# Mutating a nanobody against Cas2

The target, CRISPR-associated protein Cas2: MANNLFVTYDLIKTKNYPAVYEAIKSLGVAVKVTESNWYVNSHYNSEQAAQIVHKVMDSDDKLIVVDATNNYAYWYNISPETSKYMQSVWYK

The starting nanobody, numbered sequentially along the chain: EVQLVESGGGLVQAGGSLGLSCSASGLISSILGMGWYRQAPGKQREFVARIFRDGTTIYADTVKGRFTISRDNAKNTVYLQMNSLKPEDTAVYYCSSLSKRDGPYWGQGTLVTVSS

Structure prediction before any mutation:
């Protein structure tokens, strides 16, 4: 039912961190793990959660959401090189 | 700068319904989403619902299926329709807005009391 999500971001330049924090907290029961990583117990999957958080981010901000319950991930603005590598090995 | 004004709070019996509204003014073009939070006595403020600029809506699990958020862009107003109210829904409800560069912004709050 609920998913164990890890939400990791890299906000480039001066950004409105509180808006991003509120978007993450709206996903479910959330706790900040590191400076830019959150755990969320959420009814959303990685794609849904990433789409929600991305709405309050800039186009140059990086985001990855890992669904540890279902072994999925969804990301924004990760280099094509890194994206291809992760996609090629994720399920090996 | 965004100013938010809530209205519609009050006393309602369990099982009843209540509608809240929140009007936004100021730098409207900066708003990415508007929504509602609530805070019961002695508890932390919790997320209730949000509607984004593109019309996408999200809800806390505790209100999903009972509450509906909607928006009137012409009036810069969001609404929260609360149905099947429970005593646990008793709280001060705060309108909120998220902007890309500043905020979040908060209204003054409106009290909703649900009696058994």
């Amino acid at each position: 039912m609920a998913n164990n999500l890890f939400v990791t971001y890299d906000l480039i330049k001066t950004k409105n961190y509180p808006a991003v924090y509120e978007a993450i907290k709206s996903l479910g029961v959330a706790v900040k793990v590191t400076e830019s990583n959150w755990y969320v117990n959420s009814h959303y999957n990685s794609e849904q959660a990433a789409q929600i958080v991305h709405k309050v981010m800039d186009s140059d901000d990086k985001l990855i959401v890992v669904d540890a319950t279902n072994n999925y991930a969804y990301w924004y603005n990760i280099s094509p090189e890194t994206s291809k590598y992760m996609q090629s090995v994720w399920y090996k | 700068e965004v100013q938010l004004v809530e209205s519609g709070g009050g006393l309602v019996q369990a099982g009843g319904s209540l509608g809240l509204s929140c009007s936004a003014s100021g730098l409207i073009s900066s708003i990415l989403g508007m929504g509602w939070y609530r805070q019961a006595p002695g508890k932390q403020r919790e997320f209730v619902a949000r509607i984004f600029r593109d019309g996408t809506t999200i809800y806390a699990d505790t209100v999903k299926g009972r509450f509906t958020i909607s928006r009137d862009n012409a009036k810069n107003t969001v609404y929260l329709q609360m149905n099947s109210l429970k005593p646990e829904d008793t709280a001060v409800y705060y309108c909120s807005s998220l902007s890309k560069r500043d905020g979040p912004y908060w209204g003054q709050g409106t009290l909703v009391t649900v009696s058994s």

All structures and binding effects here were computed, and would need experiments to confirm them.

## Trial 1: R50Y/Y59F

In the binder's CDR2, R50 hydrogen-bonded to target S26, while Y59 only grazed target H43 and Y44. The R50Y/Y59F variant was predicted to bind far less tightly than the baseline, which was still the starting design. It could not be placed reliably on Cas2 and was dropped. A rigid ring may have fitted poorly where flexible arginine had been, though Y59F could also have contributed.

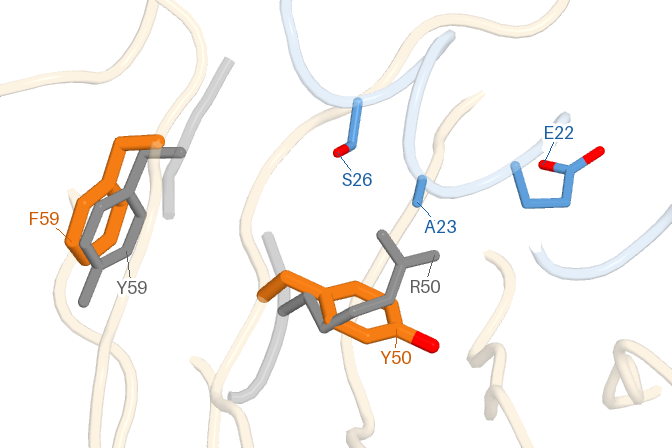
R50Y/Y59F near target E22, A23 and S26, with old side chains in gray, new ones in orange and target residues in blue. Throughout, dashed lines are the polar contacts of just the one model drawn; the text follows the consensus of the predictions, so the two can differ.

## Trial 2: R101H

R101, in the binder's CDR3, formed a salt bridge with target D58. Were the binder to take on R101H, the expected result would be little change in binding, so the baseline stood. The shorter, mostly neutral histidine gave up the bridge and just brushed target N16, suggesting that this charge pair contributed little.

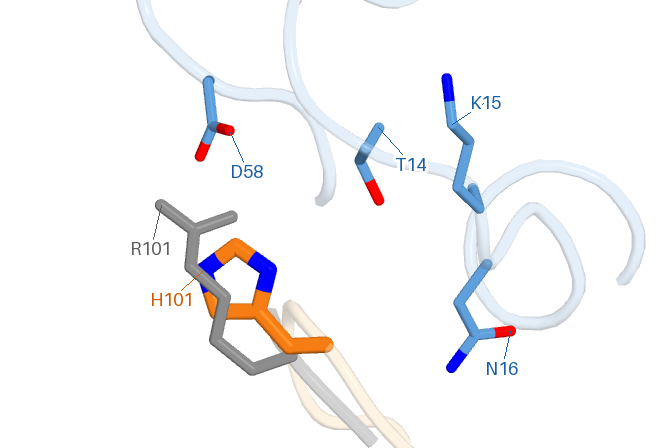
R101H with target T14, K15, N16 and D58.

## Trial 3: I58K

Binder I58, in CDR2, rested against target Y44 and I52. In the prediction, the I58K mutant looked like a large step backward, and it was discarded. No dependable binding arrangement emerged. Lysine probably suited this nonpolar patch badly, being longer than isoleucine and carrying a charge that is costly to remove from water.

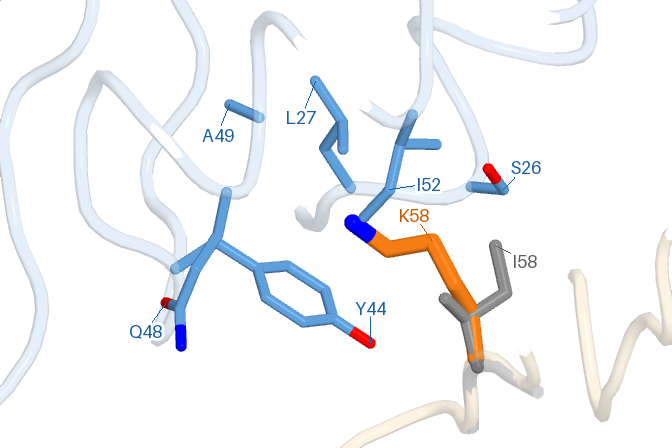
I58K laid onto the baseline pose, near target S26, Y44 and I52.

## Trial 4: T56I/L98P

Binder T56 in CDR2 lay against target K55, and L98 in CDR3 against target A19 and E22. With T56I/L98P introduced, predicted affinity fell sharply, and the baseline was kept. The variant's position on Cas2 was uncertain. Isoleucine removed a hydroxyl, while proline shortened the side chain and restricted the backbone, so either mutation could have been responsible.

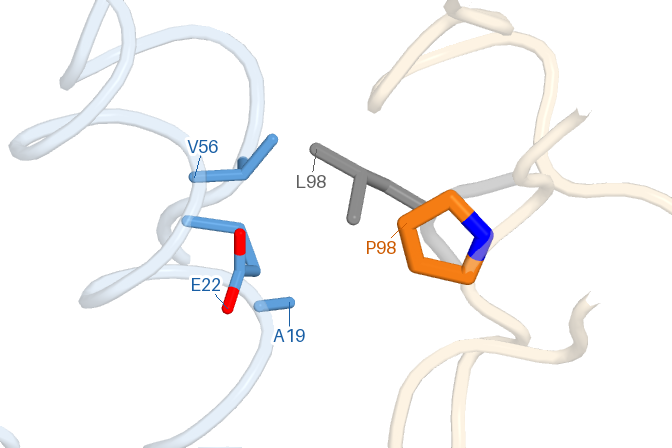
L98P laid onto the baseline pose, with target A19, E22 and V56.

## Trial 5: S99V/D102Y

Binder S99 and D102, both in CDR3, made backbone hydrogen bonds to target N16. The computed verdict on S99V/D102Y was diminished affinity, and neither mutation was kept.

Both bonds disappeared, with V99 only skimming target N16, and Y102 skimming target P18 and A19. Binder R101 gained a backbone bond to N16 and contact with target T14, but binder L98 lost A19 and binder P104 lost P18. The bulkier side chains probably shifted the loop, which shows how a mutation can disturb even bonds made through the backbone.

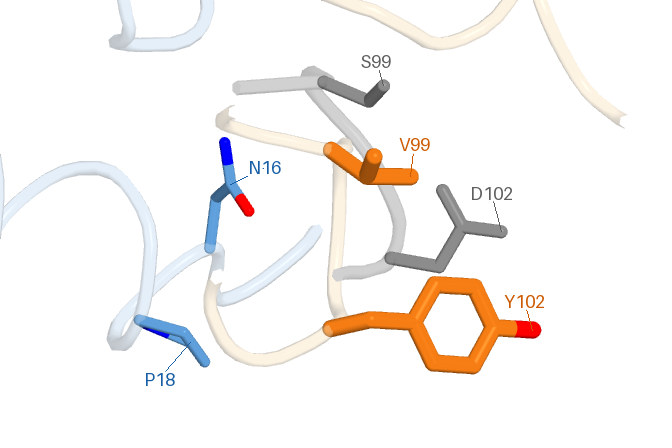
S99V/D102Y with target N16 and P18.

## Trial 6: L98S/R101H

Binder L98 contacted target A19 and E22, and binder R101 paired with target D58. With L98S/R101H, the binder was predicted to hold the target far less firmly, and the pair was rejected. No convincing complex was found. Because R101H alone had been about neutral, L98S was the likelier cause: a small, polar serine cannot cover the helix surface as leucine does.

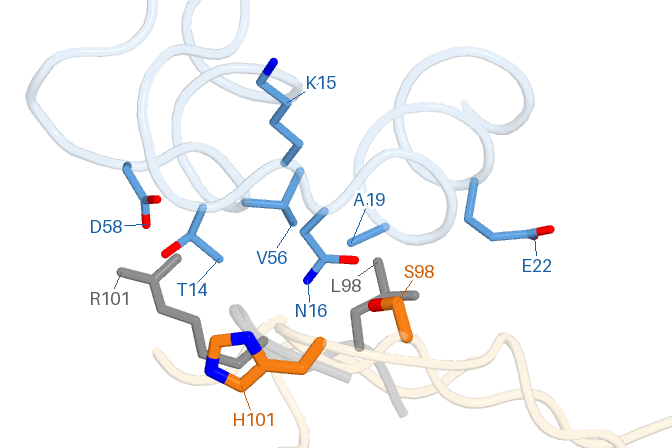
L98S/R101H with target N16, A19, E22, V56 and D58.

## Trial 7: K100T/R101Y

Binder K100 and R101 both formed salt bridges with target D58, and K100 also lay against it. The modelled complex with K100T/R101Y was much weaker than the baseline, which remained in place. Its geometry was too uncertain to interpret. Losing both positive charges may have mattered, as may replacing the long lysine with a short, branched threonine.

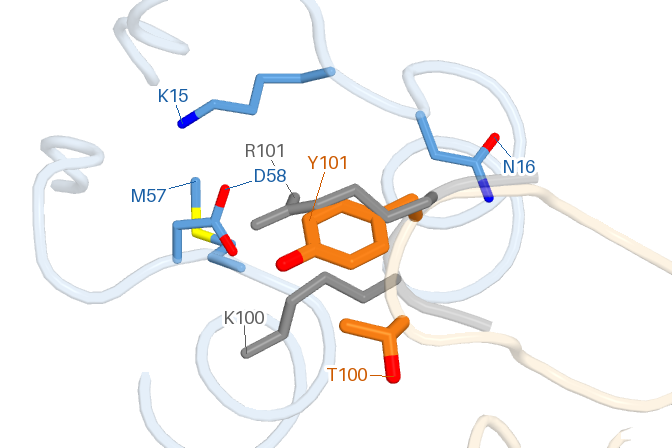
K100T/R101Y laid onto the baseline pose, near target K15, N16, M57 and D58.

## Trial 8: I58F

Binder I58 occupied the patch formed by target Y44 and I52. Adopting I58F was predicted to bring a large loss of binding, so isoleucine stayed. The variant had no well-defined place on Cas2. Phenylalanine preserved the hydrophobic character, so its size and flat shape were the probable problem. Together with I58K, this suggested a site with little spare room.

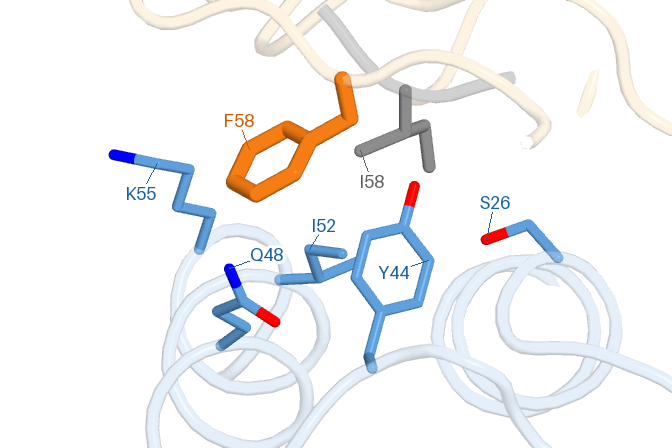
I58F with target S26, Y44, Q48, I52 and K55.

## Trial 9: T56F/L98H

Binder T56 touched target K55, while binder L98 touched target A19 and E22. The T56F/L98H mutant looked like a major setback in predicted binding and was set aside. It could not be positioned with confidence. An aromatic ring may have crowded K55, or the polar histidine may have been a poor substitute for leucine. The pair did not separate these possibilities.

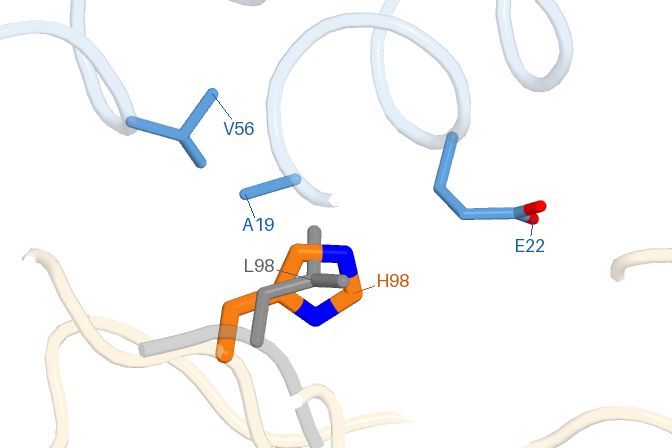
L98H with target A19, E22 and V56.

## Trial 10: K100Y

Binder K100 met target D58 through both close packing and a salt bridge. With K100Y introduced, computed affinity dropped steeply, leaving the baseline unchanged. There was no trustworthy complex to inspect, but this single mutation did show that position 100 was sensitive. Lysine's slender shape, flexibility or charge may have been what tyrosine failed to replace.

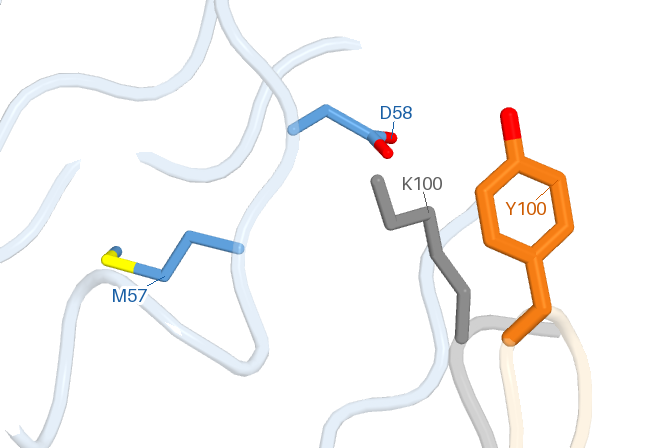
K100Y laid onto the baseline pose, with target M57 and D58.

## Trial 11: L98Q/G103N

In CDR3, binder L98 sat against target A19 and E22, and G103 lightly touched target N16 and P18. Predicted affinity for L98Q/G103N was greatly diminished, and the pair was not retained. The binding mode was unresolved. Glutamine made a nonpolar contact polar, while replacing glycine added bulk close to the target, and either could have unsettled the loop.

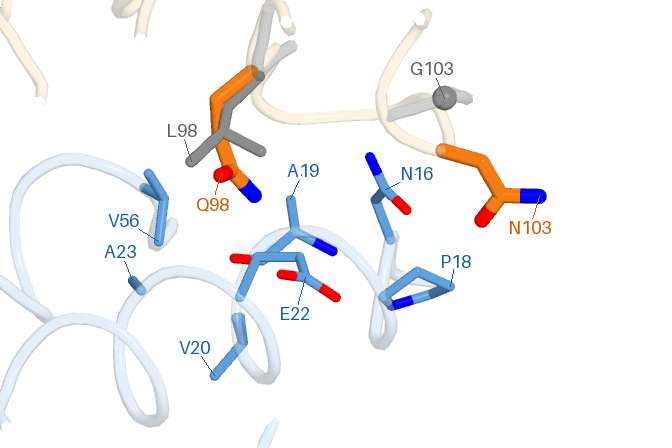
L98Q/G103N laid onto the baseline pose, near target N16, P18, A19 and E22.

## Trial 12: F52K/D54I

In CDR2, binder F52 leaned on target I52 and K55, and binder D54 formed a salt bridge with that lysine. With F52K/D54I, the binder was expected to grip the target much less firmly, so both original residues stayed. No reliable arrangement was obtained. Together, the mutations removed an aromatic contact and exchanged a negative charge near K55 for a positive one, plausibly turning attraction into repulsion.

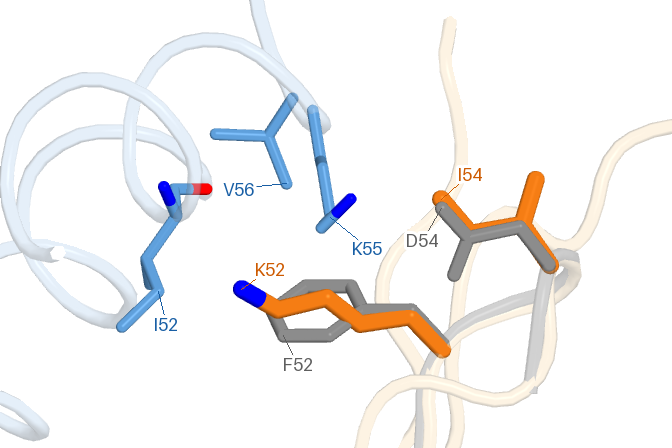
F52K/D54I laid onto the baseline pose, with target I52, K55 and V56.

## Trial 13: K100S/G103I

Binder K100 paired with target D58, and binder G103 sat at the edge of target N16 and P18. The K100S/G103I variant was predicted to bind far more weakly than the baseline and was abandoned. Its placement was doubtful. Serine lacked lysine's reach and charge, and isoleucine may have been too bulky for a glycine position, but their effects could not be disentangled.

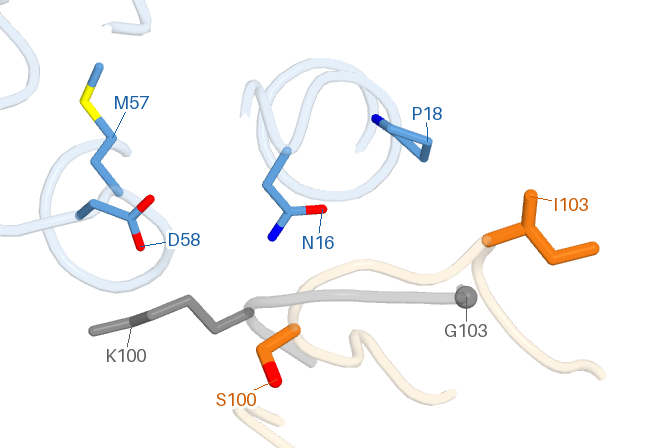
K100S/G103I with target N16, P18, M57 and D58.

## Trial 14: L32M/R50I

Binder L32, in CDR1, contacted target V56, and binder R50 hydrogen-bonded to target S26. Taking on L32M/R50I would, by the prediction, cost a great deal of binding, and the baseline held. No credible complex formed. Methionine is a fairly conservative replacement for leucine, so the loss of the long, charged arginine seemed more suspect, although neither mutation was tested alone.

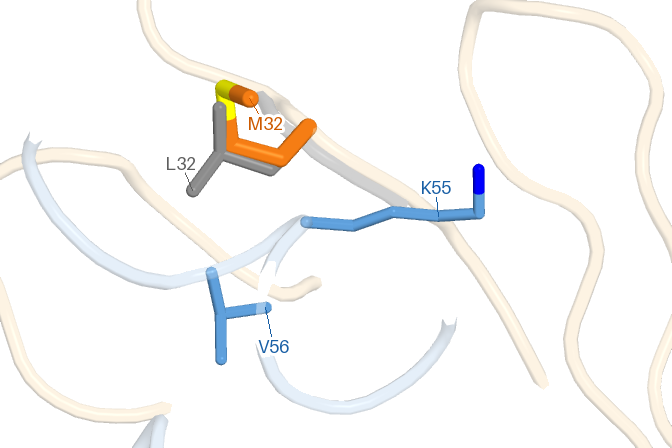
L32M laid onto the baseline pose, with target K55 and V56.

## Trial 15: R101N/P104V

In CDR3, binder R101 bridged to target D58, and P104 rested on target P18. The R101N/P104V mutant looked like an improvement in predicted binding and became the baseline.

V104 kept the P18 contact and also reached target E22, while N101 only brushed target T14 and N16. Binder G103 gained a backbone hydrogen bond to N16. Binder K100 lost its salt bridge too, so neither bridge to D58 was essential here. Releasing proline's constraint may have let the loop settle better, though the gain belonged to the pair.

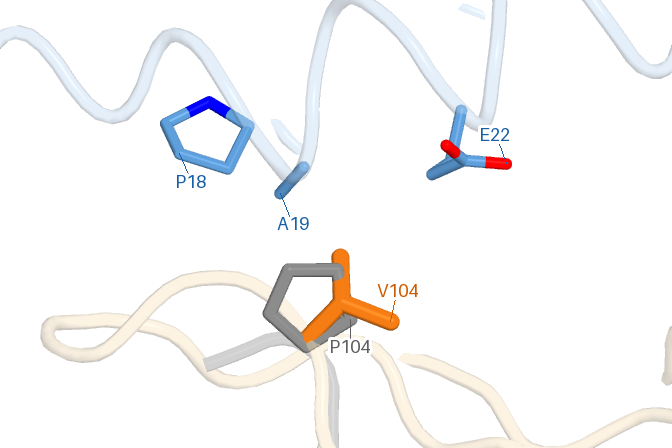
P104V with target P18, A19 and E22.

## Trial 16: I58V

Binder I58 was nestled against target Y44 and I52. With I58V introduced, predicted affinity rose, and the mutation joined the baseline. Valine kept both contacts and added target S26, although binder R50 lost its hydrogen bond to that serine. One carbon smaller but still branched and nonpolar, valine probably let the surfaces fit more snugly. This agreed with the poor predictions for the larger lysine and phenylalanine.

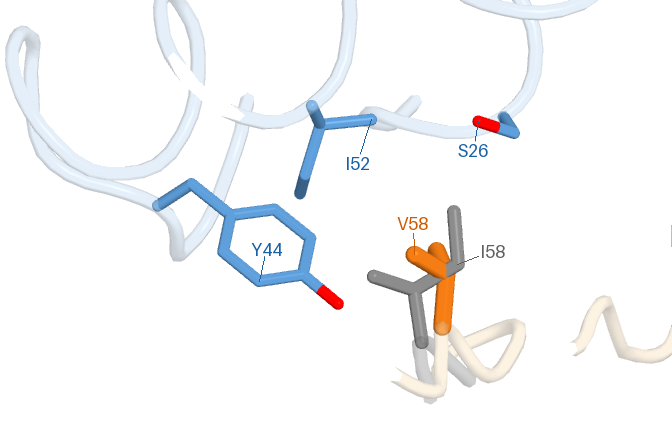
I58V with target S26, Y44 and I52.

## Trial 17: T57L/N101R

Binder T57, in CDR2, made only glancing contact with target Y44, as did binder N101 with target T14 and N16. Computed affinity for T57L/N101R improved over the baseline, and both mutations were carried forward.

L57 still only grazed Y44. The restored R101 now lay against T14 and hydrogen-bonded to it, instead of returning to target D58. Binder D61 lost a hydrogen bond to target H43. Arginine's reach offered a plausible explanation for the gain, but a contribution from L57 could not be excluded.

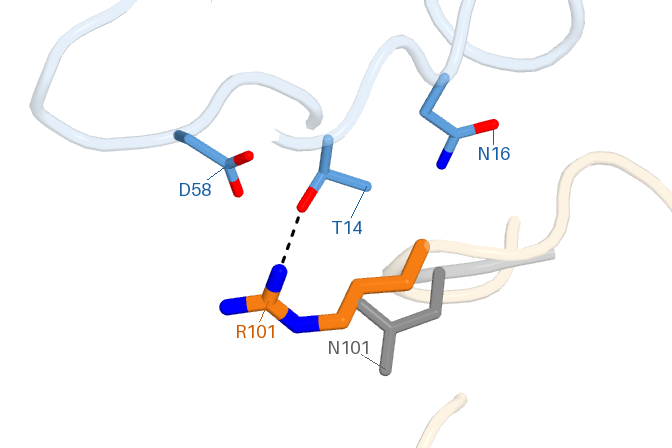
N101R with target T14, N16 and D58.

## Trial 18: F52W

Binder F52 lay across target I52 and K55. With F52W, the binder was predicted to hold the target less firmly, so phenylalanine was retained. Tryptophan kept both contacts and added target A23 and V56, while binder D61 regained its hydrogen bond to target H43. These contacts did not explain the decline, although the larger ring may have strained the fit.

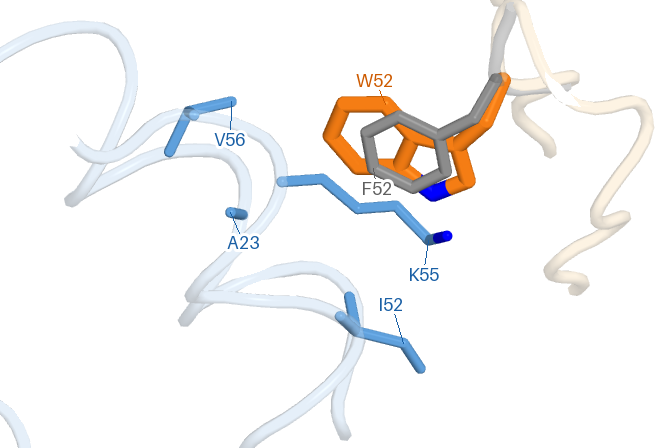
F52W with target A23, I52, K55 and V56.

## The best design and what Cas2 wants

The best design came from trial 17 and differed from the start by T57L/I58V/P104V, with position 101 back at arginine. Its predicted binding was far better than the starting nanobody's, though confidence in the modelled interface was only moderate.

Its sequence: EVQLVESGGGLVQAGGSLGLSCSASGLISSILGMGWYRQAPGKQREFVARIFRDGTLVYADTVKGRFTISRDNAKNTVYLQMNSLKPEDTAVYYCSSLSKRDGVYWGQGTLVTVSS

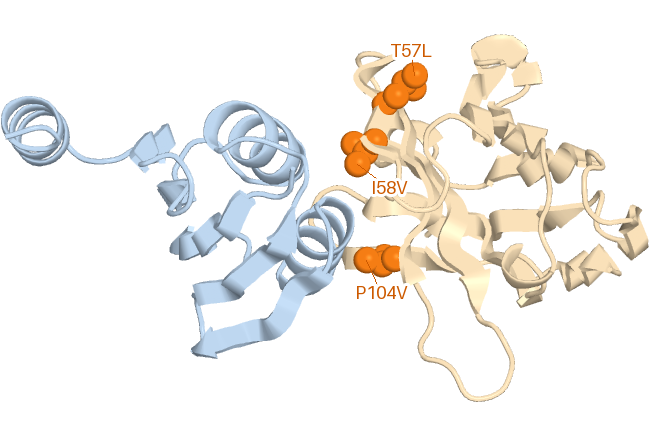
The final complex, with the target in pale blue, the binder in pale orange and side chains that differ from the start as orange spheres.

The predictions favored closely fitting nonpolar side chains against the Cas2 helices. The clearest evidence was at binder position 58, where a small, branched valine suited target S26, Y44 and I52, and at position 52, where phenylalanine outperformed tryptophan against target I52 and K55. Binder L32 and L98 covered target V56, with L98 also meeting E22. Binder V104 lay against target P18 and E22, and framework F47 against target S26.

Polar partners completed the favored interface. Binder D54 supplied a negative charge and T56 a hydrogen bond for target K55, while framework Y37 hydrogen-bonded to target E22. In CDR3, the backbones of S99 and G103 bonded to target N16, and the long R101 reached target T14.

The predictions argued against a large or charged residue at binder position 58, and against tryptophan at 52 or tyrosine at 100. They also discouraged replacing R50, D54, T56, L98, S99 or G103, although that evidence came only from paired mutations. Overall, they favored a snug fit and a CDR3 backbone bonded to target N16 over extra bulk or salt bridges to target D58.